Nanobody design against bacterial translation initiation factor IF-1

Target, translation initiation factor IF-1: MSKEELIEMRGKVDEVLPDSRYRVTLENGHQLVAYTGGKMRRHNIRVIAGDAVSLELSPYDLTKGRITFRHIAGRPPISPRR

Starting nanobody, numbered sequentially along the chain: QVQLQESGGGLVQAGGSLRLSCAASGNSVNFLFMGWYRQAPGKEREFVASISINGREIYADSVKGRFTISRDNAKNTVYLQMNSLKPEDTAVYYCAVDVAKTSGTSGASMYWGQGTQVTVSS

The two are predicted to dock like this:
Amino acid sequence: MSKEELIEMRGKVDEVLPDSRYRVTLENGHQLVAYTGGKMRRHNIRVIAGDAVSLELSPYDLTKGRITFRHIAGRPPISPRR
Amino acid sequence: QVQLQESGGGLVQAGGSLRLSCAASGNSVNFLFMGWYRQAPGKEREFVASISINGREIYADSVKGRFTISRDNAKNTVYLQMNSLKPEDTAVYYCAVDVAKTSGTSGASMYWGQGTQVTVSS
Repeated sequence: MSKEELIEMRGKVDEVLPDSRYRVTLENGHQLVAYTGGKMRRHNIRVIAGDAVSLELSPYDLTKGRITFRHIAGRPPISPRR
Repeated sequence: QVQLQESGGGLVQAGGSLRLSCAASGNSVNFLFMGWYRQAPGKEREFVASISINGREIYADSVKGRFTISRDNAKNTVYLQMNSLKPEDTAVYYCAVDVAKTSGTSGASMYWGQGTQVTVSS
């Protein structure tokens, strides 16, 4: 299996869709449809609208993403630092 | 490492126009999203506009119809054409880029510029 390039991003779940899909708005404003990764499914991590999530995107399809983590506390801030 | 160079800020009268530029350079050639944010004194940083490498543009409601984002992929440069400027557009404008990284490596996927001041006088 070759190395994969990816984009790590954060976003907020707007809507739960059928078939374990989720509409997500990324912190850069773009929207995509995401799915949960196998690790999250194996641990029964439920994702609902309003949740802050971390995602991985493929550079070859920016309209889809894989949710890798649900943030429960310390929601990702919009930080103006620098 | 990614470096961002912003330019084009300044002082302009209400109703005027400015064009911001941000050139990105570094080890990555895949600047998959490029965008602009702004922060006015005493306020939180807010999203302004973003454009994907495939040309999809997203705008905040407050700037739709007045601002246009574009990019030149050969130069890795993003632009923000700001027309019909209002005093409430006064802010420091920040460029930001999102880059691909190799799975399993450390490093950031997002990089920020230093900011450029835009001041719109009434």

Binding was never measured, and all structures and effects described here came from computational prediction.

1. K101W, in the binder's CDR3, had an unfavorable predicted effect on binding. The lysine had formed a salt bridge with target E8, rested against target L6 and E8, and made a backbone hydrogen bond with L6. Tryptophan, bulky and uncharged, kept no stable contact, and the backbone bond between binder S103 and target E4 also disappeared. Losing the charge pair probably loosened the loop in this pose.

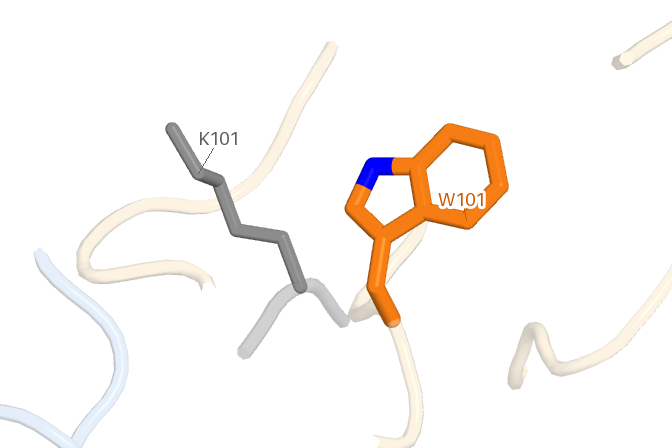
K101W, with the old binder overlaid on the new pose and no target residue near enough to draw; close-ups show the old side chain in gray, the new in orange and target residues in blue. Throughout, dashed lines are the polar contacts of just the one model drawn; the text goes by what most predictions agree on, which may be fewer bonds.

2. The F33Q variant, changed in CDR1, was expected to bind much less tightly than the running best, still the starting design. The phenylalanine had sat against target M9, H30, L57 and L62, a largely hydrophobic patch. With glutamine, no reliable complex was predicted. A flexible polar amide was presumably a poor substitute for an aromatic ring on that surface.

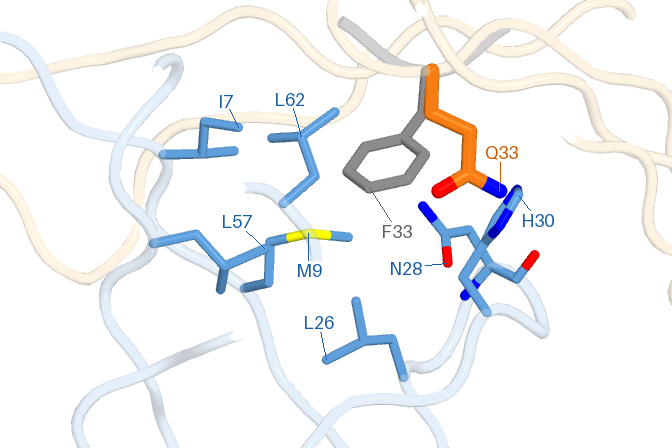
F33Q overlaid on the earlier design's pose, with target residues including M9, H30, L57 and L62.

3. The affinity predicted for S103D, in CDR3, trailed that of the running best. The serine had touched target L6 and made a backbone hydrogen bond with target E4. Aspartate held no lasting contact, the pose shifted, and binder K101 lost its backbone bond to target L6. A negative charge may have been unwelcome beside the target's acidic E4 and E5.

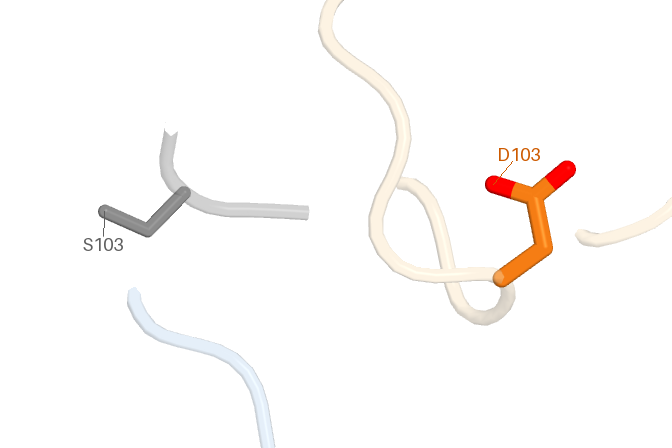
S103D, with the old binder overlaid on the new pose and no target residue near enough to draw.

4. R56D in CDR2 and G107Y in CDR3 together had a favorable modelled effect on binding. Binder position 56 stayed peripheral, grazing target H30 and Q31 as arginine and H30 and T63 as aspartate. The glycine had hardly reached target E8, whereas tyrosine lay against it and formed a hydrogen bond. The pose shifted: binder F33, A100 and T105 gained target L26, I7 and L6 respectively, while binder L32 left target P59 and L62. The tyrosine offered the more visible explanation, but neither change was tested alone. Both were carried forward in the new running best.

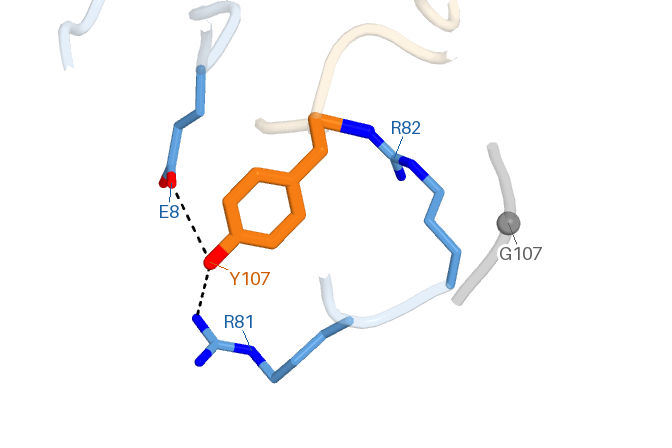
G107Y with target E8, R81 and R82, the old binder overlaid on the new pose.

5. The D98G variant, changed in CDR3, was predicted to bind far more weakly than the running best. The aspartate had hydrogen-bonded to target N28 and rested against target M9. With glycine, the binder could not be placed with confidence. Removing the side chain likely cost a polar anchor and may also have made the base of the loop too flexible.

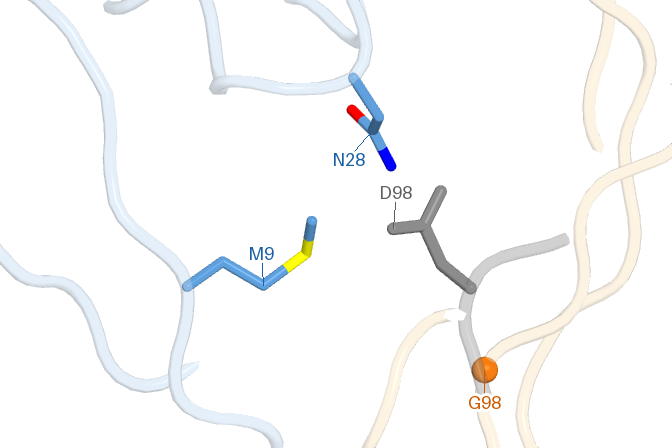
D98G with target M9 and N28.

6. The computed affinity with I58K, in CDR2, fell below that of the running best. Isoleucine had covered target G29 and H30. Lysine kept H30 and added a hydrogen bond to target Q31, and the binder's framework residues Y37 and F47 gained contacts with target N28 and G29. However, binder S50 lost its packing against target H30, and binder S106 its backbone bond with target L6. The new bond may not have repaid the cost of holding a long, charged side chain at the interface.

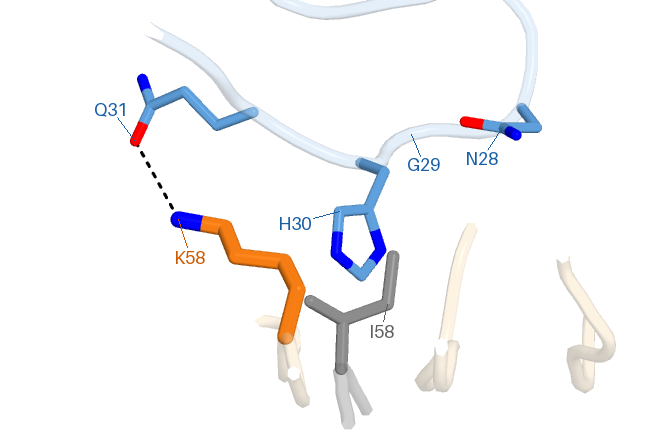
I58K with target N28, G29, H30 and Q31.

7. S52L in CDR2, combined with K101W in CDR3, had a strongly unfavorable predicted effect. Binder S52 had only brushed target H30 and L62, and K101 by now only brushed target E5. The variant yielded no dependable pose. Both replacements added bulk and could have caused crowding, but such light contacts did not explain the size of the loss. K101W had already been a setback in the starting design, though its share here was unknown.

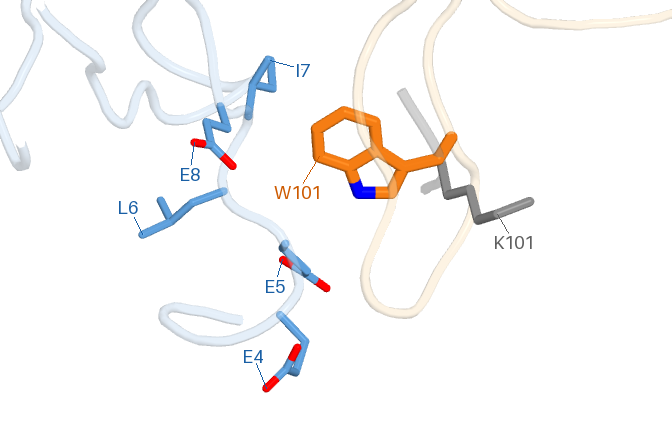
K101W with target E4, E5, L6, I7 and E8.

8. The variant with F33V in CDR1 and S103T in CDR3 was expected to bind much less tightly than the running best. Binder F33 had been nestled among target M9, L26, N28, H30 and L62, while S103 was at the fringe, near target E5. No convincing complex emerged. Valine is hydrophobic but probably too short to span the patch that the ring had covered, although the threonine's contribution could not be separated.

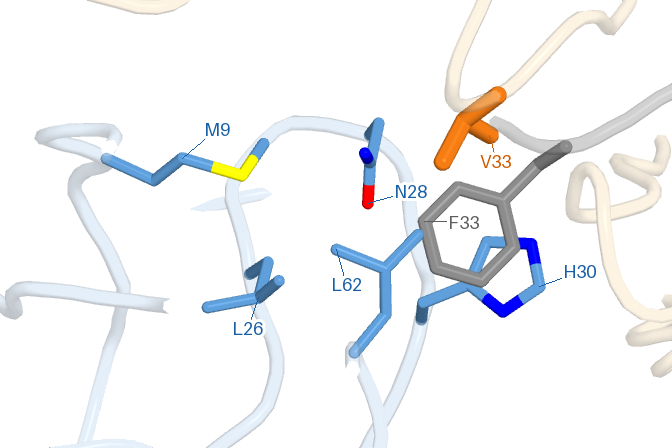
F33V with target M9, L26, N28, H30 and L62.

9. The affinity modelled for F33V with the CDR3 change A108L lagged far behind that of the running best. Binder A108 had made a backbone hydrogen bond with target E8 and touched target M9, which F33 also contacted. Again the binding mode was unresolved. Leucine may have crowded the backbone pairing, but a similar loss with both F33V variants and with F33Q pointed to the missing ring as the likely common cause.

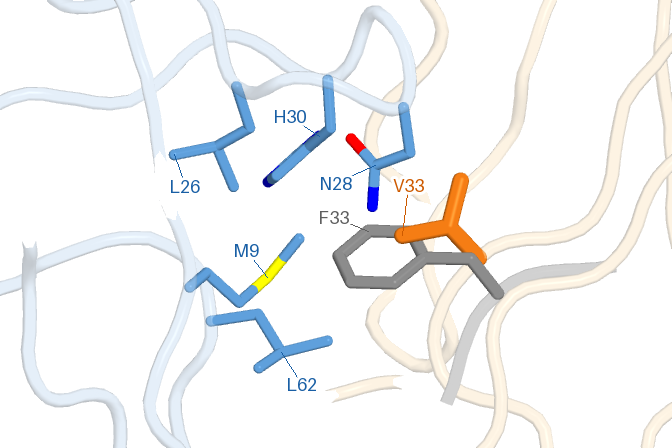
F33V, from the variant also carrying A108L, with target M9, L26, N28, H30 and L62.

10. N54D in CDR2 and S103Y in CDR3 had a strongly unfavorable computed effect on binding. Binder N54 had skimmed the target loop from P59 to L62, and S103 had skimmed target E5. The pair left no trustworthy pose. The aspartate might have been repelled by target D61, or the tyrosine might have been too large for its place, but the old contacts were too faint to decide.

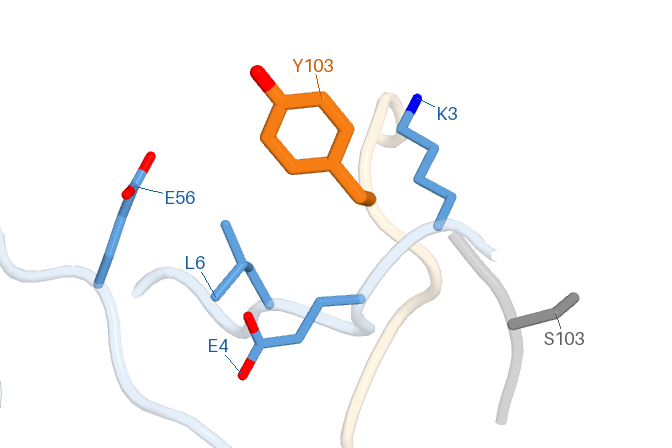
S103Y overlaid on the earlier design's pose, with target K3, E4, L6 and E56.

11. The variant with N30I in CDR1 and S106Y in CDR3 was predicted to bind less tightly than the running best. Binder N30 had been marginally in contact with target E5 and P59, and isoleucine found no steady partner. Binder S106 had made backbone hydrogen bonds with target L6 and E8, of which tyrosine kept only the bond to E8. Binder T105 also came off target L6, and Y107 lost its hydrogen bond to target E8. The large ring may have disturbed the loop's alignment along the target, although it was not tested separately.

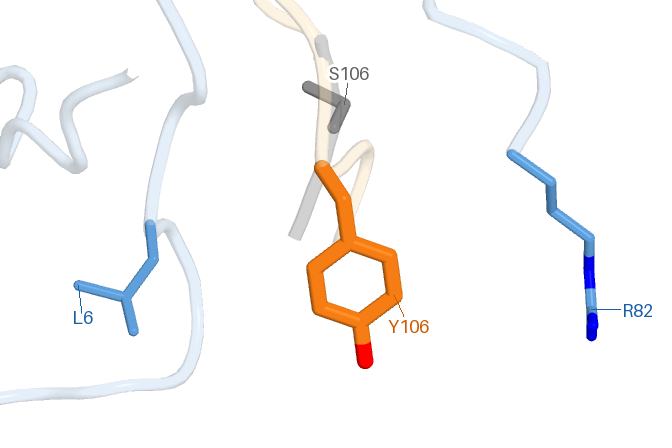
S106Y with target L6 and R82.

12. The predicted affinity with T105F, in CDR3, about equaled that of the running best. Threonine had rested on target L6, and phenylalanine reached both L6 and E8, but binder Y107 lost its hydrogen bond to target E8. The added packing and the lost bond may have offset each other. The change was not kept.

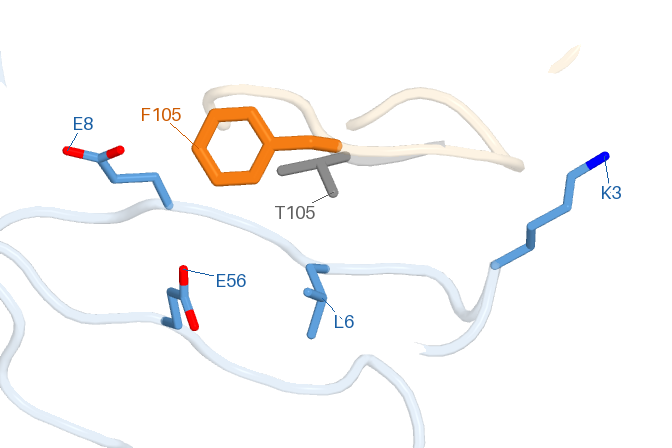
T105F with target K3, L6, E8 and E56.

13. K101E and T102F, both in CDR3, were together unfavorable for predicted binding. Each original residue had lightly touched target E5. The glutamate made no persistent contact, while the phenylalanine settled against target E5 and I7. Further along the loop, binder T105 and S106 lost their hold on target L6, and Y107 its hydrogen bond to target E8. Either charge repulsion from this acidic stretch or the new ring could have pulled the loop out of line.

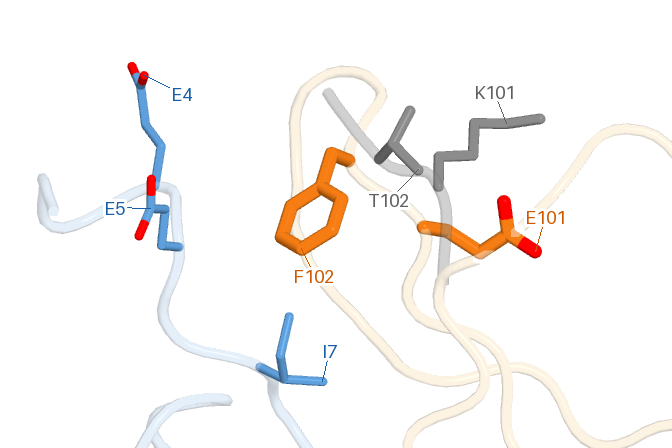
K101E and T102F with target E4, E5 and I7, the old binder overlaid on the new pose.

14. The S50N variant, changed in CDR2, was expected to bind far less tightly than the running best. The serine had fitted against target H30 and hydrogen-bonded to it, whereas asparagine made only glancing contact with target N28 and H30. Binder I58 lost target G29, though binder Y37 gained a bond to the backbone of target N28. The site appeared to need a small hydroxyl group, with even a modestly larger polar side chain unable to reproduce its geometry.

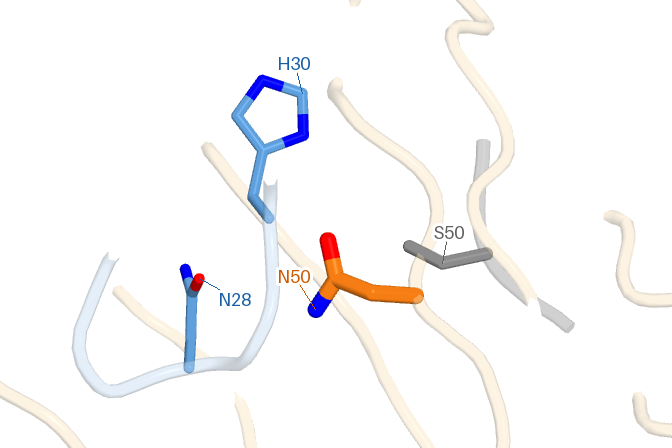
S50N with target N28 and H30.

15. The computed affinity with I58L, in CDR2, roughly matched that of the running best. Leucine lay against target G29 and H30 just as isoleucine had, suggesting that the branching of a hydrophobic side chain mattered little here. Isoleucine was retained.

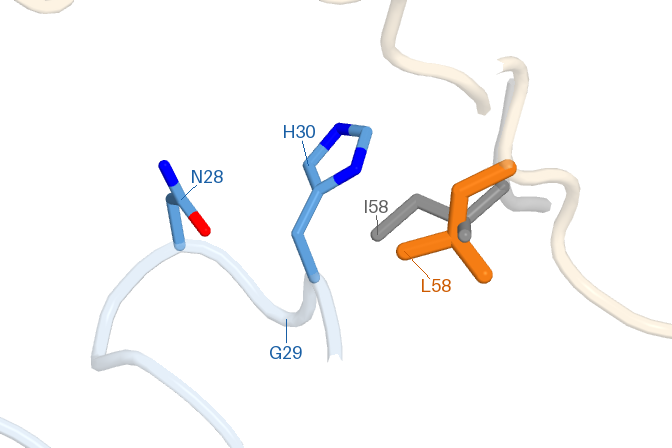
I58L with target N28, G29 and H30.

16. I58Q, in CDR2, had a favorable predicted effect on binding. Where isoleucine had offered only packing on target G29 and H30, glutamine lay along target H30 and Q31 and hydrogen-bonded to H30 and the Q31 backbone. Binder Y37 and F47 gained target N28 and G29, while binder T105 and S106 lost contacts with target L6. Much the same rearrangement had accompanied lysine, so the advantage probably lay in the neutral amide, which can both donate and accept hydrogen bonds. This variant became the running best.

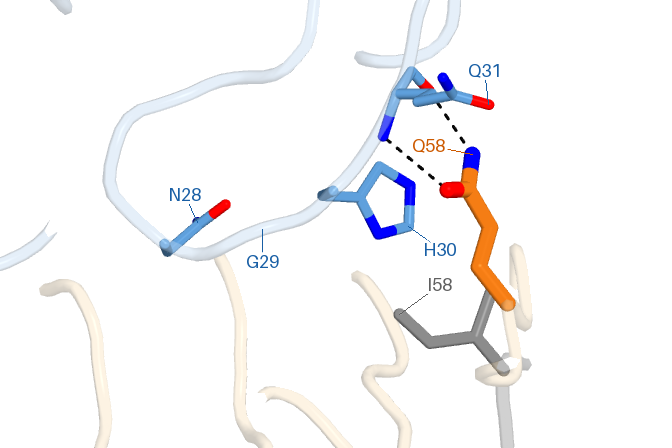
I58Q with target N28, G29, H30 and Q31.

17. The D98T variant, changed in CDR3, was predicted to bind more tightly than the running best. Like aspartate, threonine hydrogen-bonded to target N28 and touched target M9, so the contacts alone did not explain the gain. It may have kept the anchor that glycine lacked while avoiding a partly buried charge beside the methionine. The change was carried forward.

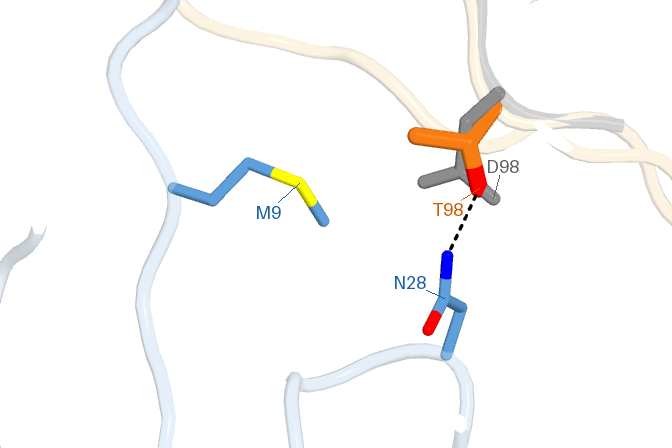
D98T with target M9 and N28.

The best design overall carried R56D, I58Q, D98T and G107Y. It had a confidently modelled interface and was predicted to bind far better than the starting nanobody.

Final design: QVQLQESGGGLVQAGGSLRLSCAASGNSVNFLFMGWYRQAPGKEREFVASISINGDEQYADSVKGRFTISRDNAKNTVYLQMNSLKPEDTAVYYCAVTVAKTSGTSYASMYWGQGTQVTVSS

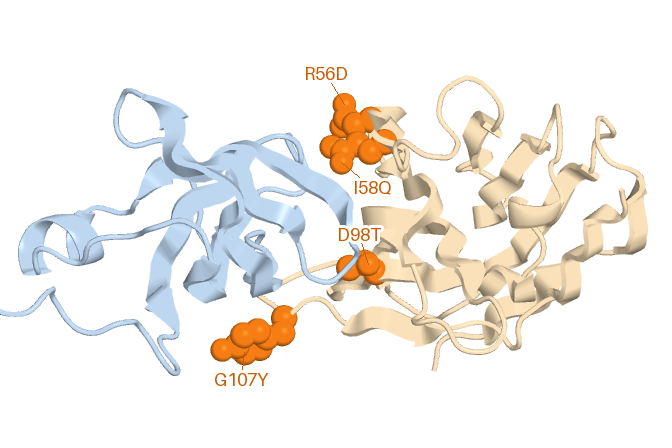
The final complex, with the target in pale blue, the binder in pale orange and side chains that differ from the start as orange spheres.

For this target, the predictions favored an aromatic ring at binder position 33, on the patch around target L26, H30 and L62, flanked by binder L32 on target I7 and L62. Next to it, they favored neutral hydrogen-bonding side chains: a small serine at binder 50 for target H30, glutamine at 58 for target H30 and Q31, and threonine at 98 for target N28 and M9. The binder's framework residues Y37 and F47 completed this face against target N28 and G29.

The other main contact was CDR3 running along target L6 to M9. In the final model, binder S106 and A108 supplied backbone hydrogen bonds, T105 rested on target L6, and Y107 engaged target E8. The predictions favored keeping positions 106 and 108 small and pairing Y107 with D56, though this evidence came only from combined changes. Position 105 tolerated a ring without benefit.

The predictions argued against replacing the ring at binder 33, enlarging S50, removing the side chain at 98 or placing lysine at 58. Every variant that put acidic or bulky residues at binder 101 to 103, near the target's glutamate-rich N-terminal stretch, also had weaker predicted binding.